# Designing an antibody Fv against sulfurtransferase TusB

A lone lysine sits among the acidic and nonpolar residues of this site on the bacterial sulfurtransferase TusB. The binder is an antibody Fv. All structures and effects below come from a structural model and are plausible predictions, unverified by experiment.

Target sequence: MLFTVNKSPYLRGNLEGCLRLAPAGTPLLLYEDGVYAAAAGTRVEGLLRQALASHPVYAVEADLKARGIARLIEGVRVIDYAGFVELVEQHPVVPWL

Starting design: VH: EVQLVQSGAEVKKPGSSVKVSCKASGGTFRDLYFSWVRQAPGQGLEWMGVISPIFGQANYAQKFQGRVTITADESTSTAYMELSSLRSEDTAVYYCARLDYDSGDTLSLSYWGQGTLVTVSS VL: NFMLTQPHSVSESPGKTVTISCTRSSGSIGRKSVQWYQQRPGSAPTTVIYDNDERPSGVPDRFSGSIDSSSNSASLTISGLKTEDEADYYCQSANYITQVLVFGGGTKLTVL

In silico complex, binder last:
């Protein structure tokens, strides 16, 4: 099972809701505006550190670059589109809108 | 046109460290991924690790974890590989390589440096 | 993790066609997943195929790549074989989630 998050943590509680319900060990994929959760030094950093304690967390490279996000919370795994495709091929996708 | 120019050959004693440089020209350094690959005499290619200069994160092959450090300096457009606790089996040609990012695949090695011979002998 | 297995050597006559195989031990060989490198003695490797079947600019169209999902393998095919094609050839893939690269053991191509 792969949980995907594409909404900014500043605008939506989607990641918080995801963490309440996702079983430990479930991979989390941040894409589009969801990649803002991966930025280091923000007021929402604590939420992503909570996620990293029990989940692999991936962020899409192209979405990070498009938003000028370079400084990431330690433990976030950057993937390109080939990695994205491989993840969705290996896991049933659960979008967390 | 991208070019990768590596530092010169080195002779090292066992137990010491070596730091090999790879200077890039002809592209946007921060957008590039740099891999280090070595080849012992008469042997195949062996991947050591990769760095993304923009994210400042490196991934290493398990065999080298704890002995290798890969870094990048955007101001000089130079990637570095440092290998510590050298042994005679570390004698190899060390290549830097990078992706010409036309495919969206950061793990394809389109450009290679000329190689740096590191000899570890007593 | 996975391994890529190549034949140790292949040989063929000039003008003929040779195929070099690359078999992945676990996990599917995927689309846009395999690169091929040529290395002549004393030289750095150069890319001859990327993303399974794409040729970089300057690589002759007699070099082609393919994959076969049923055997979980990739192939490099060189038609119209020339003496200058005599080299070592390496396939390469990766775990694209963990960004760990894997090389095949290499194949020595001899042109007789």
């Amino acid at each position: 099972m792969l949980f995907t998050v594409n909404k900014s943590p500043y605008l939506r509680g989607n990641l918080e809701g995801c963490l309440r319900l996702a079983p430990a060990g479930t991979p989390l994929l941040l894409y589009e505006d969801g990649v803002y959760a991966a930025a280091a030094g923000t007021r929402v950093e604590g939420l992503l550190r909570q996620a990293l304690a029990s989940h692999p967390v991936y962020a899409v490279e192209a979405d990070l670059k498009a938003r000028g996000i370079a400084r990431l919370i330690e433990g976030v795994r950057v993937i390109d589109y080939a990695g994205f495709v491989e993840l969705v091929e290996q896991h049933p996708v659960v979008p967390w809108l | 046109e991208v070019q990768l120019v590596q530092s010169g050959a080195e002779v090292k004693k066992p137990g010491s460290s070596v730091k090999v440089s790879c200077k890039a020209s002809g592209g946007t350094f921060r957008d590039l991924y740099f891999s280090w690959v070595r080849q012992a005499p008469g042997q195949g290619l062996e991947w050591m690790g990769v760095i993304s200069p923009i994210f400042g994160q490196a991934n290493y092959a398990q065999k080298f974890q704890g002995r290798v450090t890969i870094t990048a300096d955007e101001s000089t457009s130079t990637a570095y590989m440092e290998l510590s606790s050298l042994r005679s089996e570390d004698t190899a040609v060390y290549y830097c390589a990078r992706l010409d990012y036309d495919s969206g695949d950061t793990l394809s090695l389109s450009y290679w440096g000329q190689g740096t011979l590191v000899t570890v002998s007593s | 993790n996975f391994m890529l297995t190549q034949p140790h050597s292949v040989s063929e006559s000039p003008g003929k066609t040779v195929t070099i195989s690359c078999t992945r031990s676990s996990g599917s060989i995927g689309r846009k997943s395999v690169q091929w490198y040529q290395q002549r003695p004393g030289s750095a490797p150069t890319t001859v195929i990327y993303d399974n079947d794409e040729r970089p600019s300057g690589v002759p169209d007699r070099f082609s790549g393919s994959i076969d999902s049923s055997s979980n393998s990739a192939s490099l095919t060189i038609s119209g074989l020339k003496t200058e094609d005599e080299a070592d050839y390496y396939c390469q893939s990766a775990n694209y989630i963990t960004q760990v690269l894997v090389f095949g053991g290499g194949t020595k191509l001899t042109v007789l």

Numbering is sequential along each chain, not by an antibody scheme. Binder residues are marked VH or VL, and unmarked residues belong to TusB. Each variant is made from and compared with the working design, the best so far.

Variant 1. VH Gln57Trp enlarges a CDR-H2 residue that grazes Leu72, Val76 and Val78. The change severely compromises predicted affinity and is dropped. The model finds no reliable placement for the binder, perhaps because an indole does not fit here.

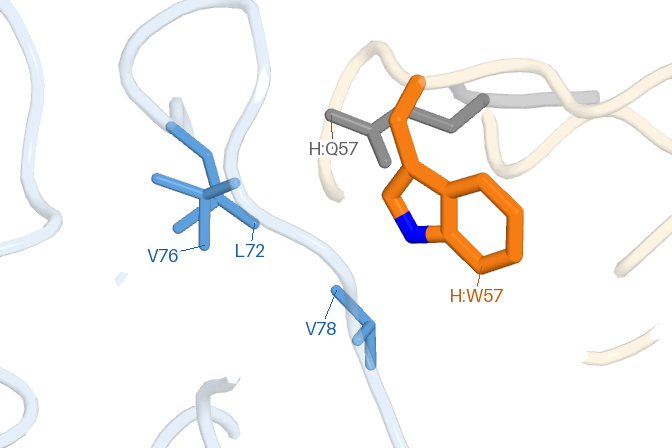
VH Gln57Trp near TusB Leu72, Val76 and Val78, with the old side chain gray, the new one orange and target residues blue. Each close-up shows one of several predicted models, with close polar atoms joined by dashes; the text goes by what most predictions agree on, which may be fewer bonds.

Variant 2. VL Tyr96Trp replaces a CDR-L3 residue that rests on Ala82 and has a backbone hydrogen bond to Glu86. Predicted recognition is far poorer than in the working design, so the tyrosine stays. No dependable complex emerges, and crowding by the larger ring is a possible cause.

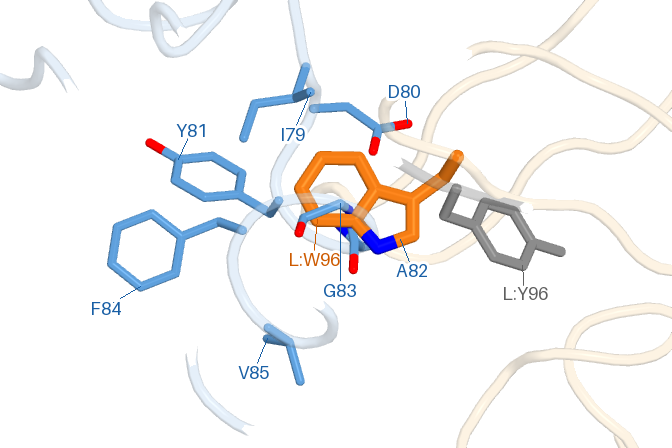
VL Tyr96Trp, laid onto the earlier design's pose, beside TusB Ile79 through Val85.

Variant 3. VL Tyr96His puts a smaller ring at the same spot by Ala82 and Glu86. The computed binding outcome is a gain, and this becomes the working design. Histidine keeps the earlier contacts, lies against Asp80 and Glu86, and hydrogen bonds to Asp80. A compact polar ring probably suits the space between these acids.

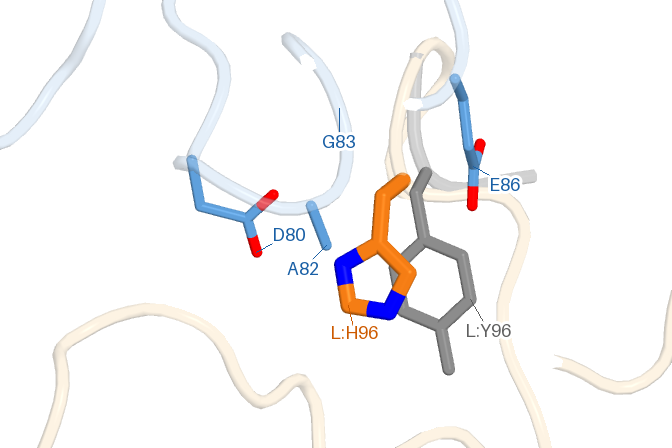
VL Tyr96His with TusB Asp80, Ala82, Gly83 and Glu86.

Variant 4. VH Leu107Val/VL His96Ala/VL Ile97Tyr alters a CDR-H3 leucine that brushes Asp80, the new histidine, and a CDR-L3 isoleucine seated against Tyr58, Glu86 and Leu87. Our model suggests that the set greatly hinders recognition, and it is discarded. With no credible bound arrangement, the cause is unclear. Lost histidine contacts or crowding at VL 97 could contribute.

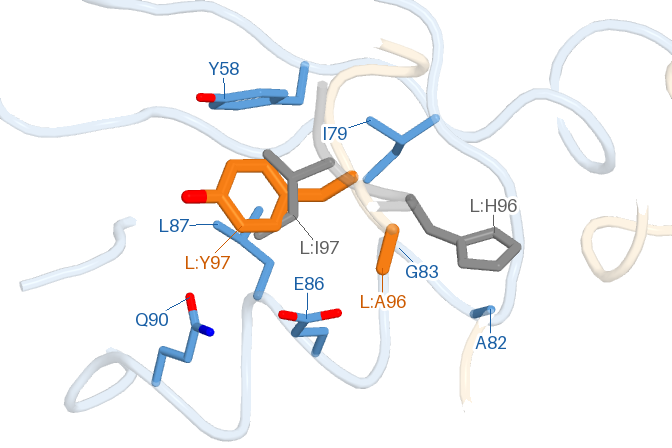
VL His96Ala/VL Ile97Tyr with TusB residues including Tyr58, Ala82, Glu86 and Leu87.

Variant 5. VH Tyr101Val removes a CDR-H3 ring that only skims Glu61. The predicted effect on binding is neutral, and the working design stands. Valine makes no lasting contact, while VH Asp105 comes near the like-charged Asp80. The ring seems to contribute little.

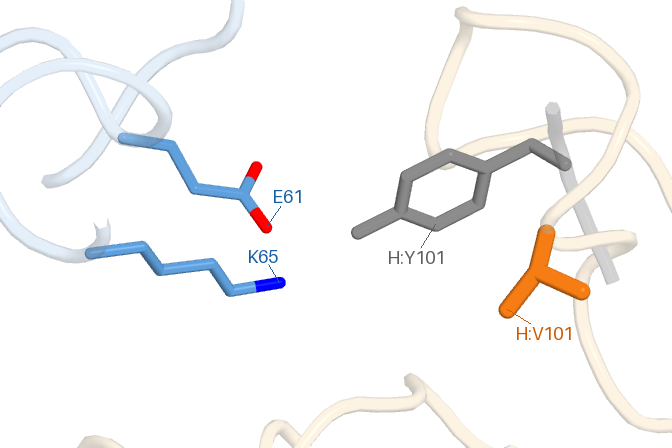
VH Tyr101Val with TusB Glu61 and Lys65.

Variant 6. VH Phe55Met/VH Thr106Arg/VL Ile97Thr spans three loops. The CDR-H2 phenylalanine nestles among Glu61, Leu64, Lys65, Ala70, Leu72 and Val78, the CDR-H3 threonine grazes Asp80, and the isoleucine meets Tyr58, Glu86 and Leu87. The modelled binding verdict is strongly unfavorable, and nothing is kept. The binder cannot be placed with confidence. Disturbing both nonpolar patches is a plausible cause, though no change is tested alone.

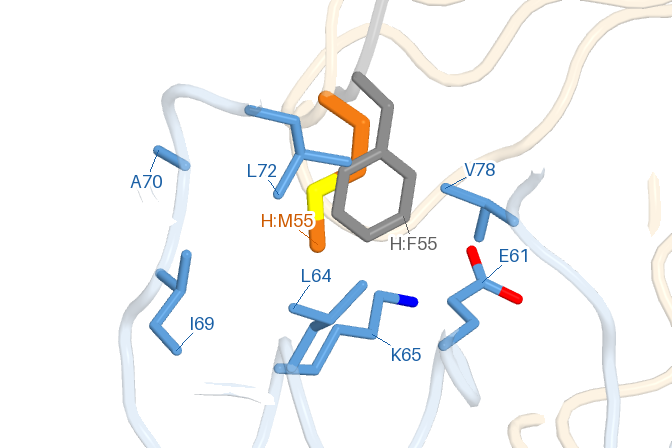
VH Phe55Met with TusB Glu61, Leu64, Lys65, Ile69, Ala70, Leu72 and Val78.

Variant 7. VH Tyr101Asp/VH Gly104Tyr/VL Lys32Arg changes the tyrosine by Glu61, a CDR-H3 glycine lightly touching Asp80 and Tyr81, and a CDR-L1 lysine with no stable contact. The combination boosts predicted affinity, and all three changes are carried forward. VH Tyr104 lies on Tyr81 and Ala82, with a backbone-to-backbone hydrogen bond to Ala82. VH Ser103 pairs likewise with Tyr81, and VH Thr106 gains a backbone hydrogen bond to Asp80, although VH Asp105 also nears that acid. VH Asp101 only brushes Lys65, and VL Arg32 has no regular partner. Closer seating of CDR-H3 may explain the gain, but no single change can be credited.

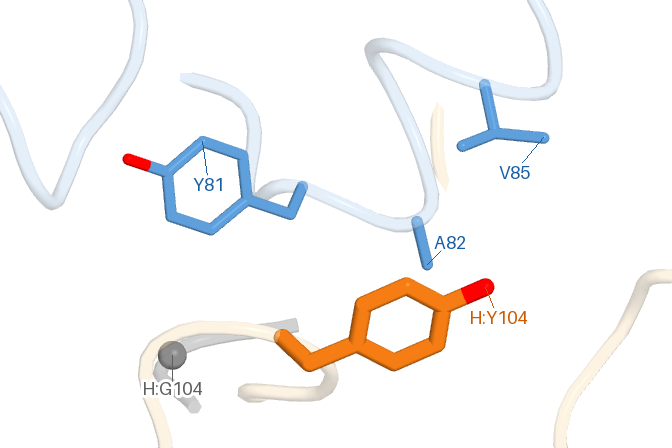
VH Gly104Tyr with TusB Tyr81, Ala82 and Val85, the old binder laid onto the new pose.

Variant 8. VL His96Tyr restores the starting residue where histidine touches Asp80, Ala82 and Glu86. Predicted recognition is far poorer than in the working design, so histidine stays. Tyrosine keeps only the Ala82 packing and the backbone bond to Glu86. VH Ser103 also loses its bond to Tyr81, and VH Tyr104 its packing on Ala82, suggesting that bulk at VL 96 unsettles CDR-H3.

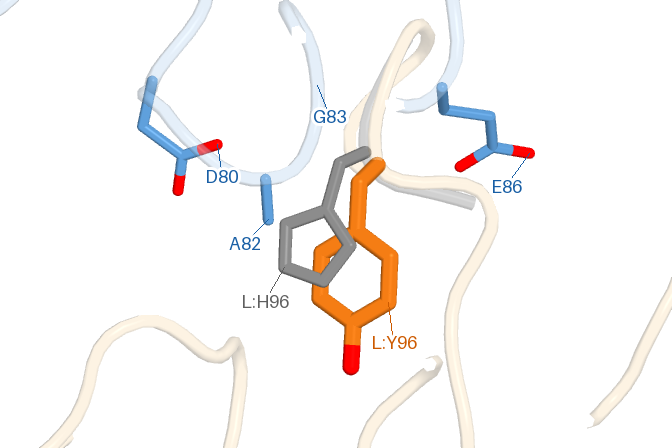
VL His96Tyr with TusB Asp80, Ala82, Gly83 and Glu86.

Variant 9. VH Ile54Asn/VH Tyr104Asn/VH Leu107Ile replaces a CDR-H2 isoleucine resting on Lys65, the tyrosine on Tyr81 and Ala82, and the leucine by Asp80. The computed binding outcome is a loss, and the set is dropped. VH Asn54 merely skims Lys65 and Ala70, VH Asn104 holds no steady contact, and VH Ile107 still grazes Asp80. The hydrogen bonds from VH Ser103 to Tyr81 and VH Thr106 to Asp80 disappear. Looser contact in either loop could be responsible.

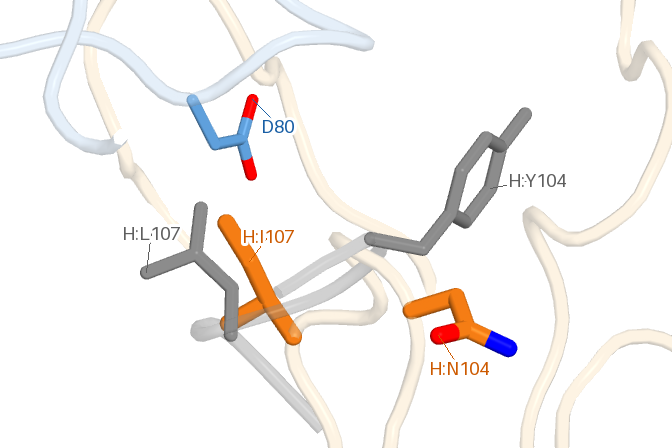
VH Tyr104Asn/VH Leu107Ile with TusB Asp80, the old binder laid onto the new pose.

Variant 10. VH Ser103Gly trims a CDR-H3 residue that lies against Tyr81 and pairs with its backbone. Our model suggests that recognition is essentially unaffected, and serine stays. Glycine hardly reaches Tyr81, while VH Asp101 gains a salt bridge with Lys65 but approaches Glu61. These shifts may offset each other.

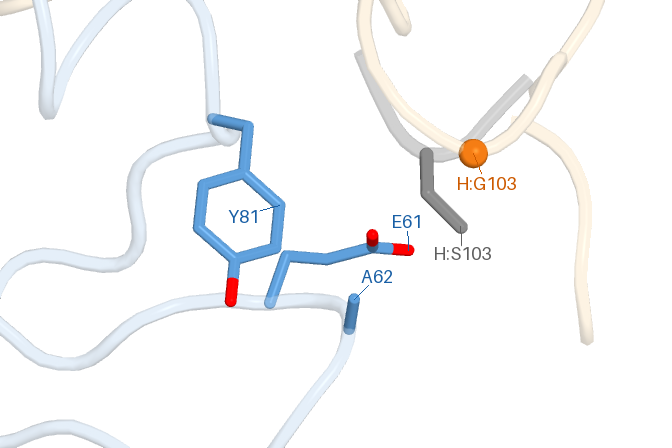
VH Ser103Gly with TusB Glu61, Ala62 and Tyr81.

Variant 11. VH Ser103Arg puts a long, basic side chain at the same Tyr81 contact. The predicted effect on binding is neutral, and the change is not kept. Arginine finds no lasting partner, so the serine's contacts appear dispensable.

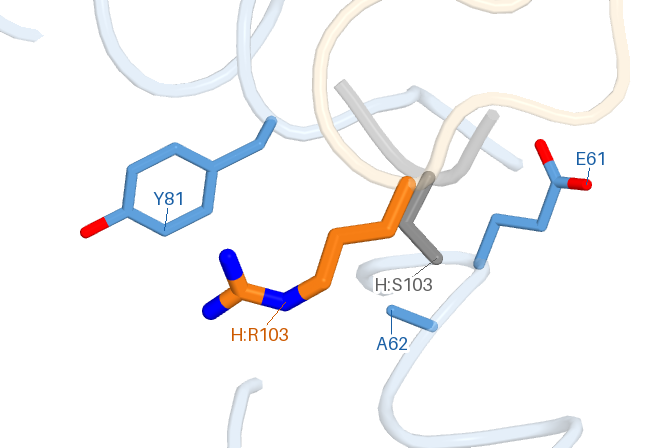
VH Ser103Arg with TusB Glu61, Ala62 and Tyr81.

Variant 12. VH Ile54Tyr gives an aromatic ring to the CDR-H2 position resting on Lys65. The modelled binding verdict is favorable, and the change joins the working design. Tyrosine keeps Lys65 and extends to Ile69 and Ala70. Covering more nonpolar surface probably outweighs the loss of VH Thr106 packing on Asp80 and of a hydrogen bond from VL Gln99 to the Val78 backbone.

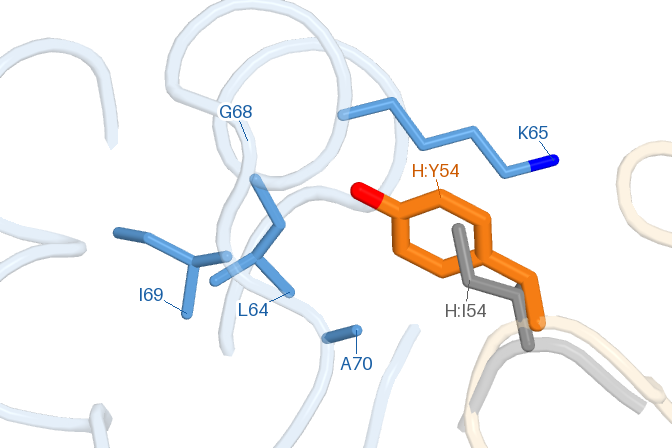
VH Ile54Tyr with TusB Leu64, Lys65, Gly68, Ile69 and Ala70.

Variant 13. VH Thr106Ser removes a methyl group from a residue with side-chain and backbone hydrogen bonds to Asp80. The change leaves predicted affinity about level, and threonine stays. Serine preserves those bonds and adds one to Glu61, while VL Gln99 regains its bond to Val78. The methyl seems unimportant.

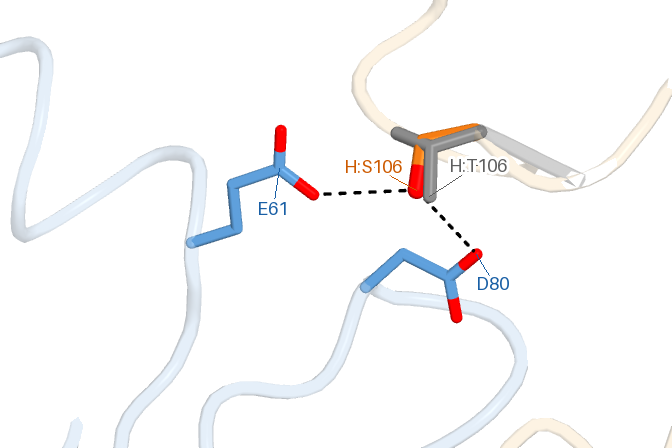
VH Thr106Ser with TusB Glu61 and Asp80.

Variant 14. VL Gln99Lys adds a positive charge at a CDR-L3 position that brushes Val78. Predicted recognition is about equal to that of the working design, which is retained. Lysine forms a salt bridge with Glu61, but backbone hydrogen bonds from VH Asp31 to Lys65 and VH Tyr104 to Tyr81 are lost, possibly cancelling the benefit.

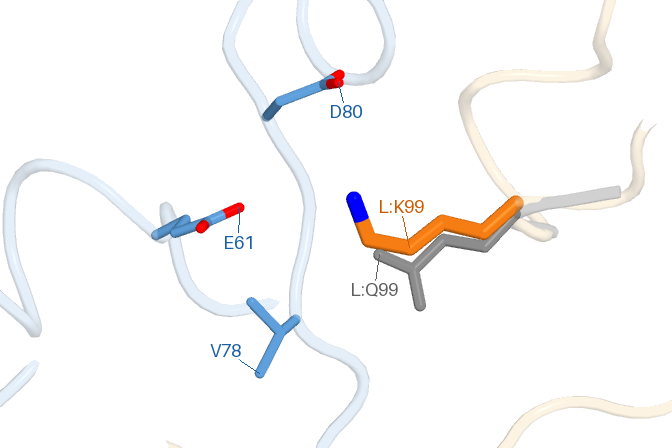
VL Gln99Lys with TusB Glu61, Val78 and Asp80.

Variant 15. VH Tyr104Gly removes the ring from a residue that now lies on Tyr81 and Ala82 and pairs with the backbone of each. The computed binding outcome is a wash, and tyrosine stays. Glycine keeps that pairing, which suggests that the main chain matters more here than the ring. VH Asp101 replaces VH Asp105 near Asp80, and VH Asp31 and VH Thr106 lose their backbone bonds to the target.

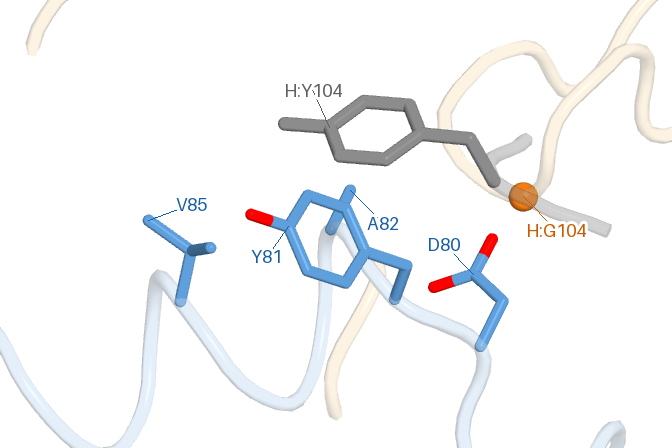
VH Tyr104Gly with TusB Asp80, Tyr81, Ala82 and Val85.

Variant 16. VH Ser103Leu/VH Thr106His/VL His96Val changes the serine against Tyr81 along with the threonine and histidine that hydrogen bond to Asp80. Our model suggests little effect on recognition, and the set is not adopted. VH Leu103 meets Glu61 and Ala62, VH His106 rests on Asp80, and VL Val96 fits against Ala82 and Glu86. VH Asp31 and VH Tyr104 lose contacts, but salt bridges appear from VL Arg31 to Glu86 and VL Arg32 to Asp80. These may compensate for the missing hydrogen bonds to Asp80.

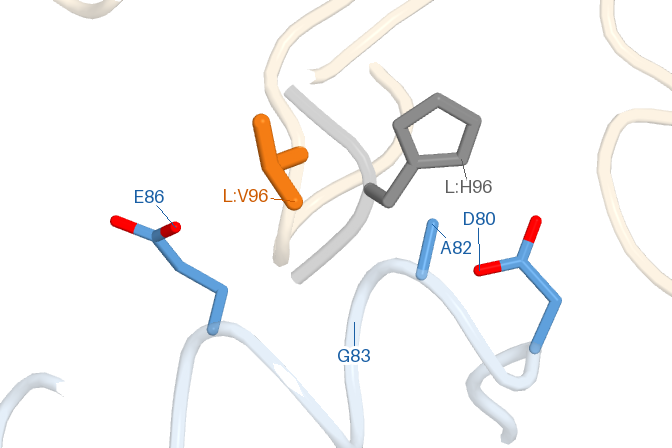
VL His96Val with TusB Asp80, Ala82, Gly83 and Glu86.

The best design overall is variant 12, which carries VH Ile54Tyr/VH Tyr101Asp/VH Gly104Tyr/VL Lys32Arg/VL Tyr96His. It is predicted to bind far better than the start, with moderate confidence in the modelled interface.

Final design: VH: EVQLVQSGAEVKKPGSSVKVSCKASGGTFRDLYFSWVRQAPGQGLEWMGVISPYFGQANYAQKFQGRVTITADESTSTAYMELSSLRSEDTAVYYCARLDDDSYDTLSLSYWGQGTLVTVSS VL: NFMLTQPHSVSESPGKTVTISCTRSSGSIGRRSVQWYQQRPGSAPTTVIYDNDERPSGVPDRFSGSIDSSSNSASLTISGLKTEDEADYYCQSANHITQVLVFGGGTKLTVL

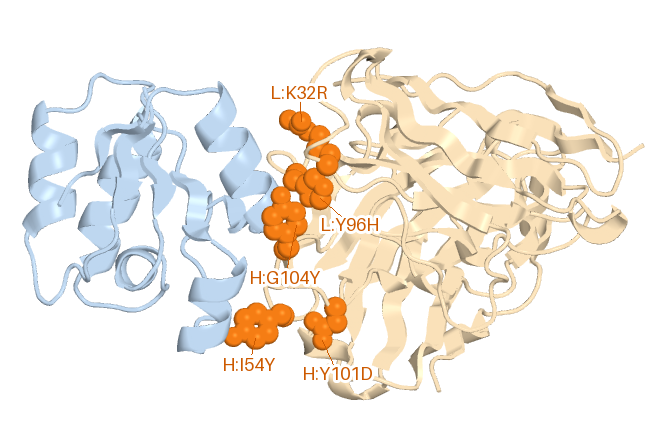
The whole final complex, with TusB pale blue, the binder pale orange and side chains that differ from the start as orange spheres.

The predictions favor aromatic packing from CDR-H2, with VH Tyr54 over Lys65, Ile69 and Ala70, and VH Phe55 against Leu64, Leu72 and Val78. In CDR-L3 they favor a compact residue at VL 96, where histidine is best supported, beside nonpolar VL Ile97 on Tyr58 and Leu87. The case for VH Phe55 and VL Ile97 rests on their contacts and on combined changes only.

CDR-H3 appears to need its backbone seated along Asp80, Tyr81 and Ala82, while its side chains at VH 101, 103, 104 and 106 allow some latitude. VL Arg31 and VL Arg32 complement the acidic patch of Glu86 and Glu89, though extra positive charge at VH 103 or VL 99 brings no predicted gain. The predictions argue against tryptophan at VH 57, tyrosine or tryptophan at VL 96, and combinations that replace several of the main packing residues at once.